# Nanobody edits against a TIGR01244 family protein

The target is a TIGR01244 family protein from Alphaproteobacteria.

Target sequence: MADIRQVSERFWVAPQIQLQDFPQLATQGFQHIINNRPDGESPDQPTSAASAAAAQAAGMTYLHAPFVGHPTADAVRAVLNASGKTLAYCRSGTRSVTAWAMSEASQGEEAQFIVEAASDAGYNLASMSNLLKQLGAK

Starting nanobody, numbered sequentially along its chain: EVQLVESGGGLVQPGGSLRLSCTASGMDFLFLRMGWYRQAPGNQRELAATIFSAGRTDYADSVKGRFTISRDKNTVYLQMNSLKPEDTAVYYCHLFVLGGSGGLYEYWGQGTQVTVSS

Folding the sequences together gives this model.
């Protein structure tokens, strides 16, 4: 069972998703999968190609938006463009929650609410508060 | 590489109006905010107006009610009404973005002169 964590009404983050977990995500109502993890970070990591096949076979869309370090424009845009129940993942979920936080900030959400929602999901983004405000958060 | 093309400056009488524009082009980026800073001779550059990607705006107190910033895609406009001699300055377009390969970047235009004089 995947360790998924809710950060907003329609957006969830997780550590690495295994191929066998994608059918269960579909039964939970997820419509969109975003993979923020570059291929080849661990020897036992499913490839993006295999993950895309598994997600699509279960009826979900799949987007590979990988990055290391700071989220790319593509990674933040992927979050902004997702219009239904969405799960984003990477190794631990930290990259995915960071891209989500930046997308919320660009939409004018309050920085405190973003940081608190991430904290409730188990991710410490407190050091980002000033950056979130620079991006557009209240 | 991002390029900023500014236009719309000039000489006007007090009480007049000008409309500045600035278009960002170049590399793939995610727009975060864009706006105008101004610098009068002998002074530091100061914010005049900015617009965020979600449409929120910020204005300097000295221009509130007279200046209106708006955006259409990668172009922002500054409508400047009821201009005063104190508005005389070089106006610099400012763009803040998330780059296509990551990182946060800011870019500045070359500046356009606005002169309000009788």
């Amino acid at each position: 069972m995947a360790d998924i964590r809710q950060v907003s009404e329609r957006f969830w983050v997780a550590p690495q998703i295994q191929l066998q977990d994608f059918p269960q995500l579909a039964t939970q109502g997820f419509q969109h999968i975003i993979n923020n993890r570059p291929d080849g970070e661990s020897p036992d990591q499913p490839t993006s190609a295999a993950s895309a096949a598994a997600a699509q076979a279960a009826g979900m869309t799949y987007l590979h938006a990988p990055f290391v370090g700071h989220p790319t424009a593509d990674a933040v845009r992927a979050v902004l463009n997702a219009s239904g129940k969405t799960l984003a993942y990477c190794r631990s979920g930290t990259r995915s929650v960071t891209a989500w936080a930046m997308s919320e900030a660009s939409q004018g959400e309050e920085a405190q609410f973003i940081v608190e929602a991430a904290s409730d999901a188990g991710y410490n983004l407190a050091s980002m508060s000033n950056l979130l405000k620079q991006l557009g958060a209240k | 590489e991002v390029q900023l093309v500014e236009s719309g400056g000039g000489l006007v009488q007090p009480g007049g109006s000008l409309r500045l524009s600035c278009t960002a082009s170049g590399m793939d980026f995610l727009f975060l905010r864009m706006g105008w800073y101004r610098q009068a001779p002998g002074n530091q550059r100061e914010l005049a107006a900015t617009i965020f990607s979600a449409g929120r705006t910020d204005y300097a107190d000295s221009v509130k009610g007279r200046f209106t910033i708006s955006r259409d895609k990668n172009t922002v406009y500054l409508q400047m009404n009821s201009l005063k001699p104190e508005d005389t300055a070089v106006y610099y377009c400012h763009l803040f973005v998330l780059g296509g390969s990551g990182g946060l970047y800011e870019y500045w235009g070359q500046g356009t002169q606005v002169t309000v004089s009788s």

All structures and binding effects here are predictions from modelled interfaces, not measurements.

## CDR2 and CDR3

What does S53I+G100Q+E106D do to the starting design? Predicted binding is improved, and this variant becomes the parent sequence. In CDR2, Ile53 trades serine's hydrogen bond to the backbone of target Ser106 for packing against that residue and Leu80. In CDR3, Gly100 only grazed the target, whereas Gln100 hydrogen-bonds to target Asp74. Binder position 106 makes no lasting contact either way. The added nonpolar and polar contacts are both plausible contributors, but their effects cannot be separated.

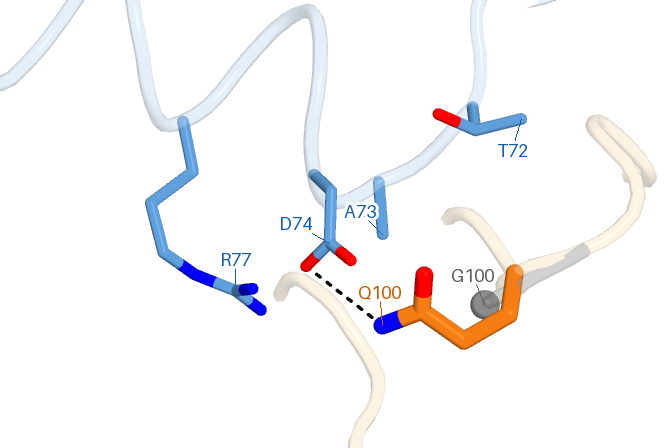
G100Q, with the old residue in gray, the new in orange, and target Thr72, Ala73, Asp74 and Arg77 in blue. In every panel, a dashed line is a polar contact in that particular model; some don't hold up in repeat predictions, and the text doesn't count them.

Can CDR3 take G99L+G102W? Predicted binding is greatly reduced, so the parent sequence stays. Binder Gly99 formed a backbone-to-backbone hydrogen bond with target Ala73, and Gly102 brushed target His70, Pro71 and Thr72. The variant has no reliable bound position. Glycine permits tight turns and close approaches, which either larger residue might obstruct.

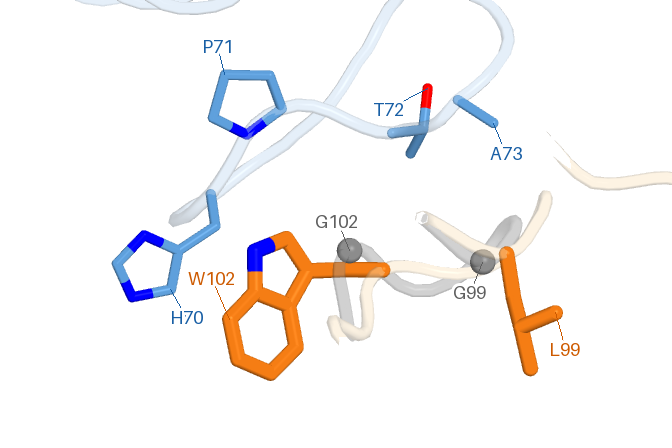
G99L+G102W beside target His70, Pro71, Thr72 and Ala73.

How does F52N fare in CDR2? It is expected to help greatly, and it is carried forward. Binder Phe52 rested against target Gly136, while Asn52 hydrogen-bonds to the backbone of target Gln107, which binder Ile53 now also touches. Binder Arg33 and Arg56 lose their bonds to the backbones of target Gln134 and Gly136, respectively. The small amide may let CDR2 settle closer to Gln107, outweighing those losses.

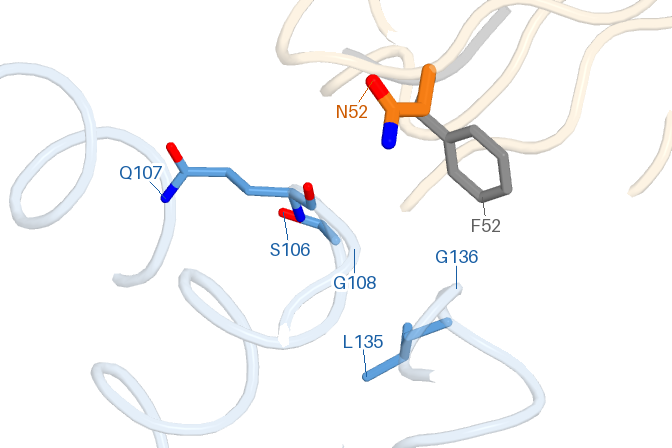
F52N near target Ser106, Gln107, Gly108, Leu135 and Gly136.

## Across the binding loops

What follows from L30I+N52Y+L104Q, with an edit in each loop? Predicted binding falls sharply, and the edits are dropped. Binder Leu30 lay against target Ala73, Val76, Arg77 and Leu80, but Ile30 reaches only Ala73. Tyr52 swaps the bond to target Gln107 for packing on Leu135 and Gly136, and Gln104 gives up leucine's packing on target Leu135. The nanobody shifts, and its Asp28 and Phe29 lose their links to target Arg77. No single edit can be blamed.

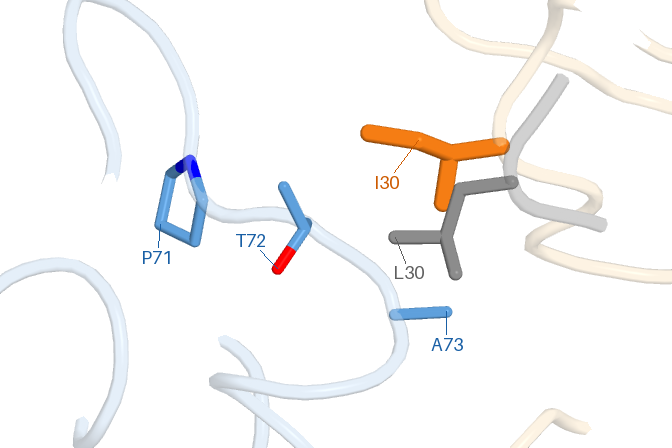
L30I near target Pro71, Thr72 and Ala73.

Does F96I, in CDR3, make a difference? It is expected to hurt badly and is not kept. The ring of binder Phe96 lay against target Gln134 and Leu135, whereas Ile96 holds no lasting contact. Binder Gln100 also loses a bond to the backbone of target Asp74. Both side chains are hydrophobic, so reach and shape probably account for the difference.

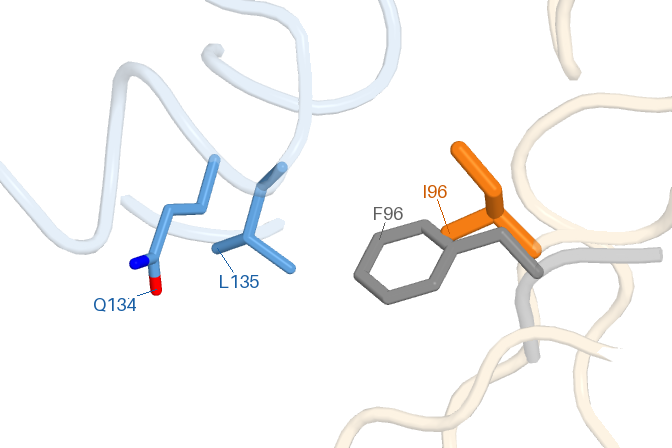
F96I with target Gln134 and Leu135.

What about G99Y+G102D in CDR3? The parent sequence stands, as predicted binding is much reduced. No dependable docking emerges once the binder's glycines beside target His70 to Ala73 are replaced. A bulky ring might crowd the backbone bond to Ala73, or aspartate might disturb the turn.

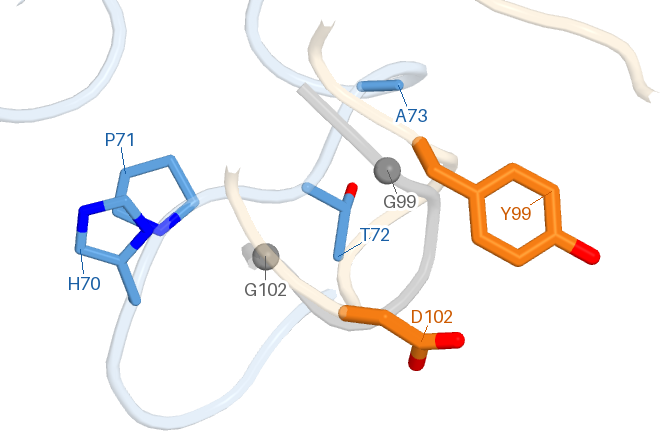
G99Y+G102D with target His70, Pro71, Thr72 and Ala73.

Suppose Gly102 stays and the edits are I53S+G99I? This is expected to hurt greatly too, and the variant, which has no convincing bound position, is discarded. Serine is too small to reproduce the packing of binder Ile53 on target Leu80, Ser106 and Gln107. Yet the starting design docked with Ser53, which casts suspicion on the branched side chain at binder position 99.

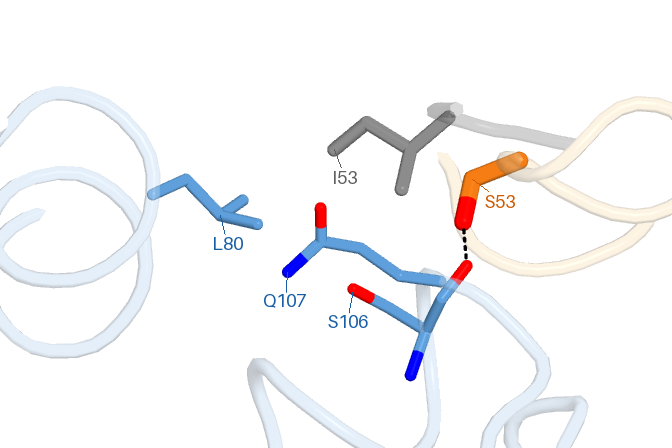
I53S near target Leu80, Ser106 and Gln107.

## CDR1 and CDR3

What happens with D28F in CDR1? Predicted binding is greatly reduced, and aspartate stays. Binder Asp28 formed a salt bridge with target Arg77 while sitting near the like-charged Asp74. Phenylalanine removes both the attraction and the repulsion, and the complex can no longer be placed with confidence. A large nonpolar ring may suit this charged patch poorly.

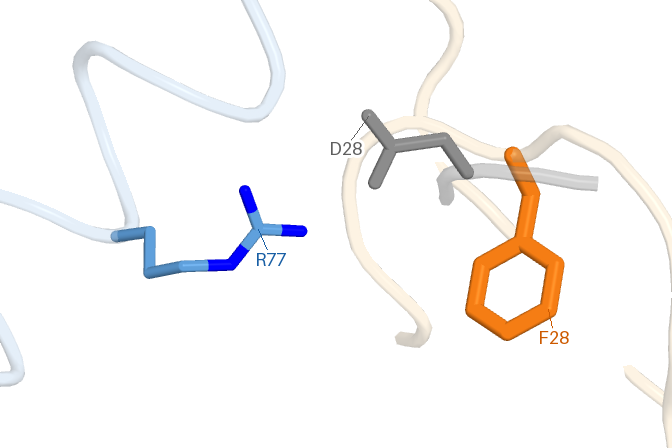
D28F with target Arg77.

How does CDR1 respond to L30P? The edit is expected to hurt severely and is set aside. No trustworthy arrangement replaces the one in which binder Leu30 covered target Ala73, Val76, Arg77 and Leu80. Proline has less reach and restricts the backbone, so it could spoil both packing and loop shape.

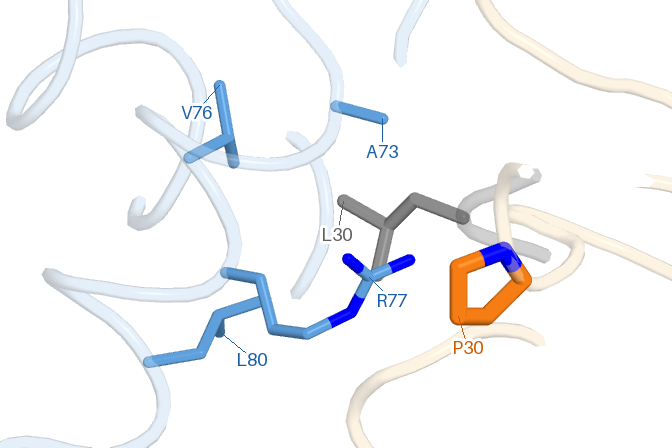
L30P with target Ala73, Val76, Arg77 and Leu80.

Can polar and nonpolar character trade places in CDR3, as in L98Q+Q100F? Predicted binding is far weaker, leaving the parent sequence in place. Binder Leu98 nestled among target Thr72, Ala73, Val76 and Met102, while Gln100 bonded to both the side chain and backbone of target Asp74. The variant finds no reliable fit, perhaps because it offers an amide to a largely hydrophobic patch and a ring to a carboxylate.

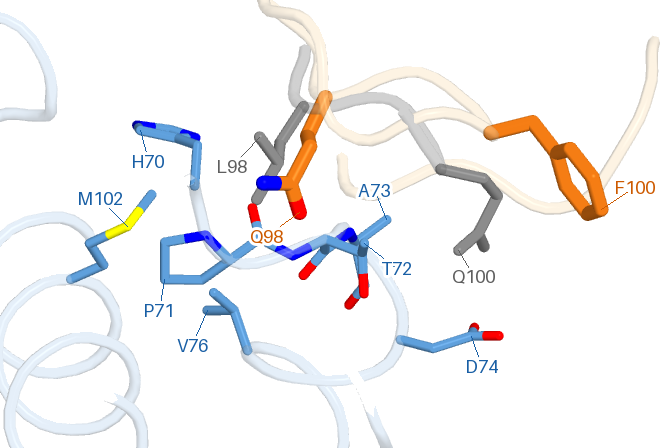
L98Q+Q100F with target His70 to Asp74, Val76 and Met102.

What does G102D do alone? It brings a large reduction in predicted binding and is not adopted. Binder Gly102 only skimmed target His70 to Thr72, and Asp102 makes no steady contact. Binder Leu30 also stops touching target Arg77. These small changes hardly explain the result, though glycine's flexibility may help shape CDR3.

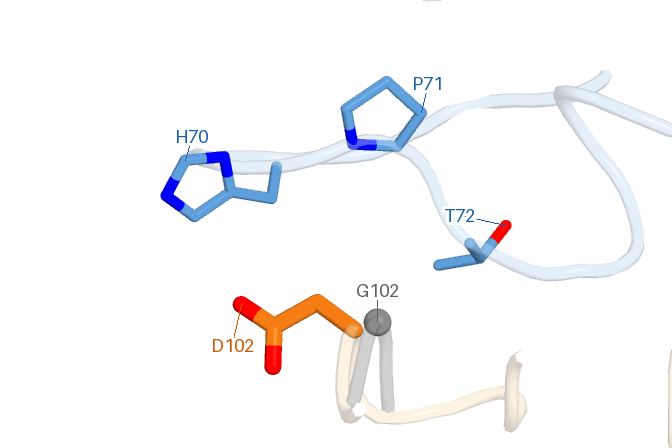
G102D near target His70, Pro71 and Thr72.

## CDR2 and the neighbouring loops

Is there room for A54L+G99L+G102T? The combination is expected to hurt greatly, so the parent sequence is retained. Binder Ala54 sat against target Gln107, and the two glycines lay along target His70 to Ala73. With all three enlarged, the binding position becomes uncertain. Crowding or a distorted CDR3 could be responsible, and Leu54 cannot be judged separately.

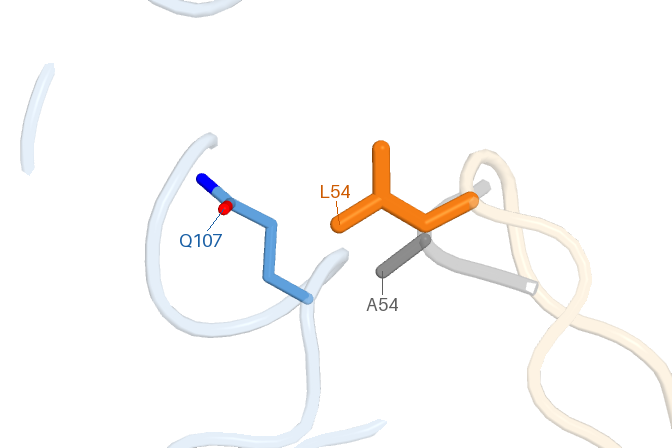
A54L beside target Gln107.

Where does L30Y+L98N lead? Predicted binding drops steeply, and neither edit is kept. Binder Tyr30 retains only Arg77 among leucine's target partners. Asn98 still touches target Thr72 and bonds to the backbones of His70 and Pro71, but leaves Ala73, Val76 and Met102. The nanobody shifts, bringing its Leu32 against target Ala73, Met102 and Leu135 while its Asp28 and Phe29 part from Arg77. The new contacts apparently cannot replace what the two leucines supplied.

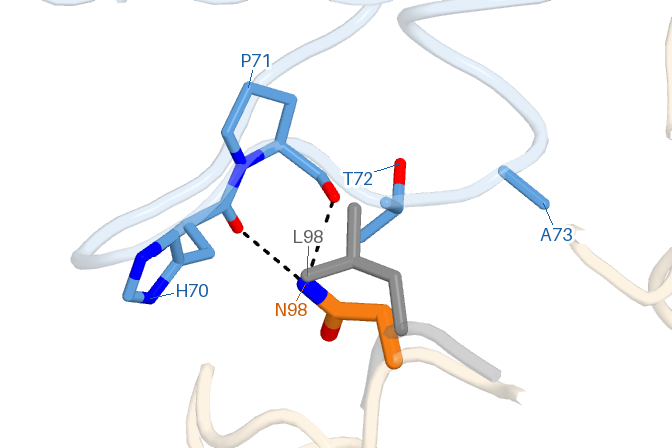
L98N near target His70, Pro71, Thr72 and Ala73.

And Q100L on its own? Predicted binding is reduced, so glutamine stays. Binder Gln100 packed against target Ala73 and Asp74 and hydrogen-bonded to the latter, whereas Leu100 merely grazes this stretch. Leucine is similar in size but has no amide, suggesting that this position benefits from hydrogen bonding.

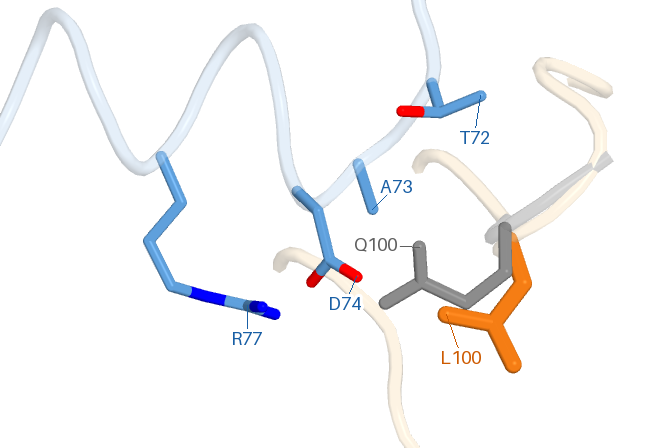
Q100L near target Thr72, Ala73, Asp74 and Arg77.

What comes of L32S+R56S, in CDR1 and CDR2? The pair is expected to hurt and is dropped. Binder Leu32 lightly touched target Ser106 and Leu135, and Arg56 bonded to the backbones of target Gln107 and Gly108. Neither serine holds a contact, probably for lack of reach. The nanobody moves, its Phe31 settling on target Ala73, Val76 and Leu80 while its Phe29 loses the bond to Arg77.

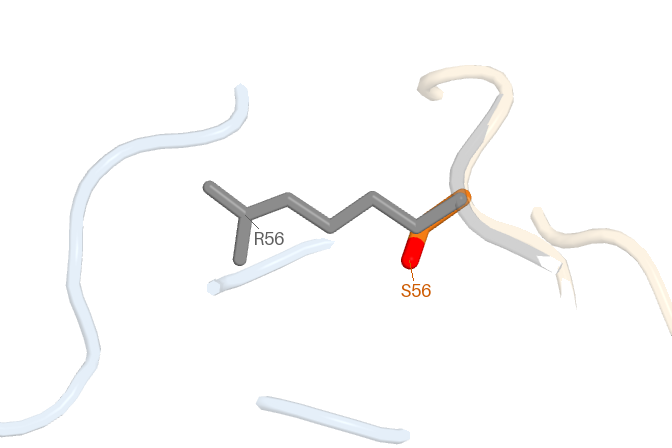
R56S, with no target residue close enough to be drawn.

How do the milder edits L32V+G102S fare? Predicted binding is much reduced, and the parent sequence remains. Light touches become firmer packing, with binder Val32 on target Leu135 and Ser102 on target His70, and binder Leu104 also reaches target Gln134. The contacts do not explain the loss, although a need for glycine at binder position 102 would fit.

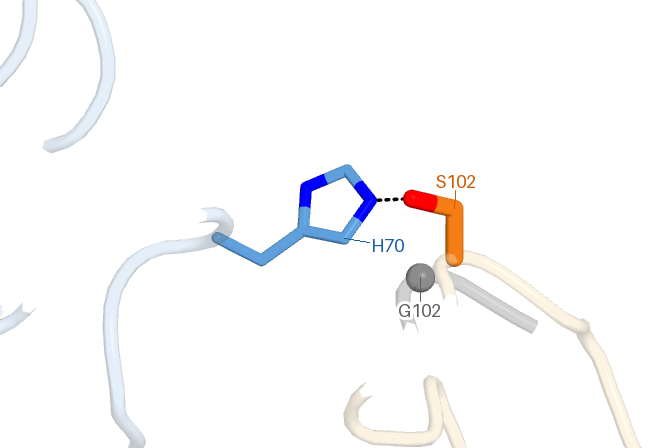
G102S beside target His70.

What is the effect of F29V+R56K, in CDR1 and CDR2? Predicted binding is improved, and both edits are kept. Binder Val29 preserves the hydrogen bond to target Arg77, which uses the binder's backbone and needs no ring. Lys56 still bonds to the backbone of target Gln107, though not Gly108, and binder Asp28 loses its salt bridge to Arg77. The contacts offer no clear reason for the gain, and neither edit can claim it alone.

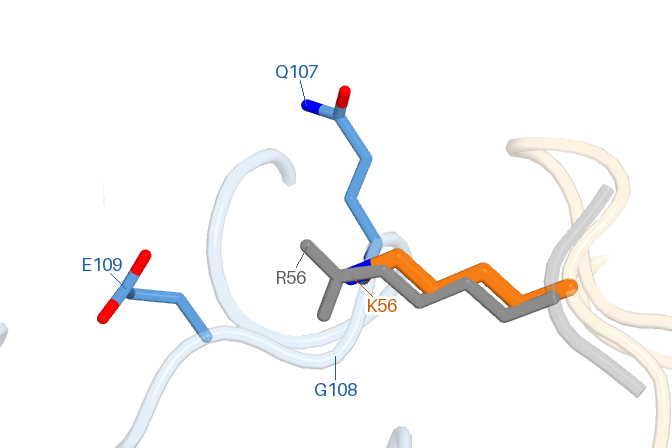
R56K near target Gln107, Gly108 and Glu109.

## The whole interface

The best design combines F29V+F52N+S53I+R56K+G100Q+E106D. Its interface is modelled with confidence, and its predicted binding is greatly improved over the start.

Final sequence: EVQLVESGGGLVQPGGSLRLSCTASGMDVLFLRMGWYRQAPGNQRELAATINIAGKTDYADSVKGRFTISRDKNTVYLQMNSLKPEDTAVYYCHLFVLGQSGGLYDYWGQGTQVTVSS

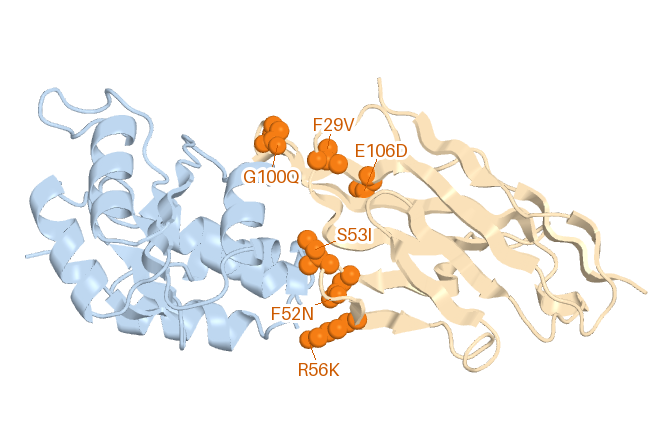
The final complex, with the target in pale blue, the binder in pale orange, and side chains that differ from the start as orange spheres.

The predictions favor a hydrophobic centre, with binder Leu30 and Leu98 covering the target surface formed by Ala73, Val76, Leu80 and Met102. Binder Phe96 and Leu104 meet target Leu135, and the aromatic ring at 96 does much better than isoleucine.

Around that centre, they favor polar links: binder Gln100 to target Asp74, the backbone of Val29 to target Arg77, and a long donor such as Lys56 to the backbone of target Gln107. Binder Ile53 and Ala54 pack against Gln107 too. Asparagine is preferred to an aromatic residue at binder position 52, although it holds no steady contact in the final model. Binder Asp28 is preferred to phenylalanine, even though its salt bridge appears dispensable.

The predictions also favor keeping binder Gly99, which bonds to the backbone of target Ala73, and Gly102. Every variant replacing either fares much worse, though only position 102 is tested alone. They argue against proline at binder position 30, polar residues at 98 and nonpolar residues at 100.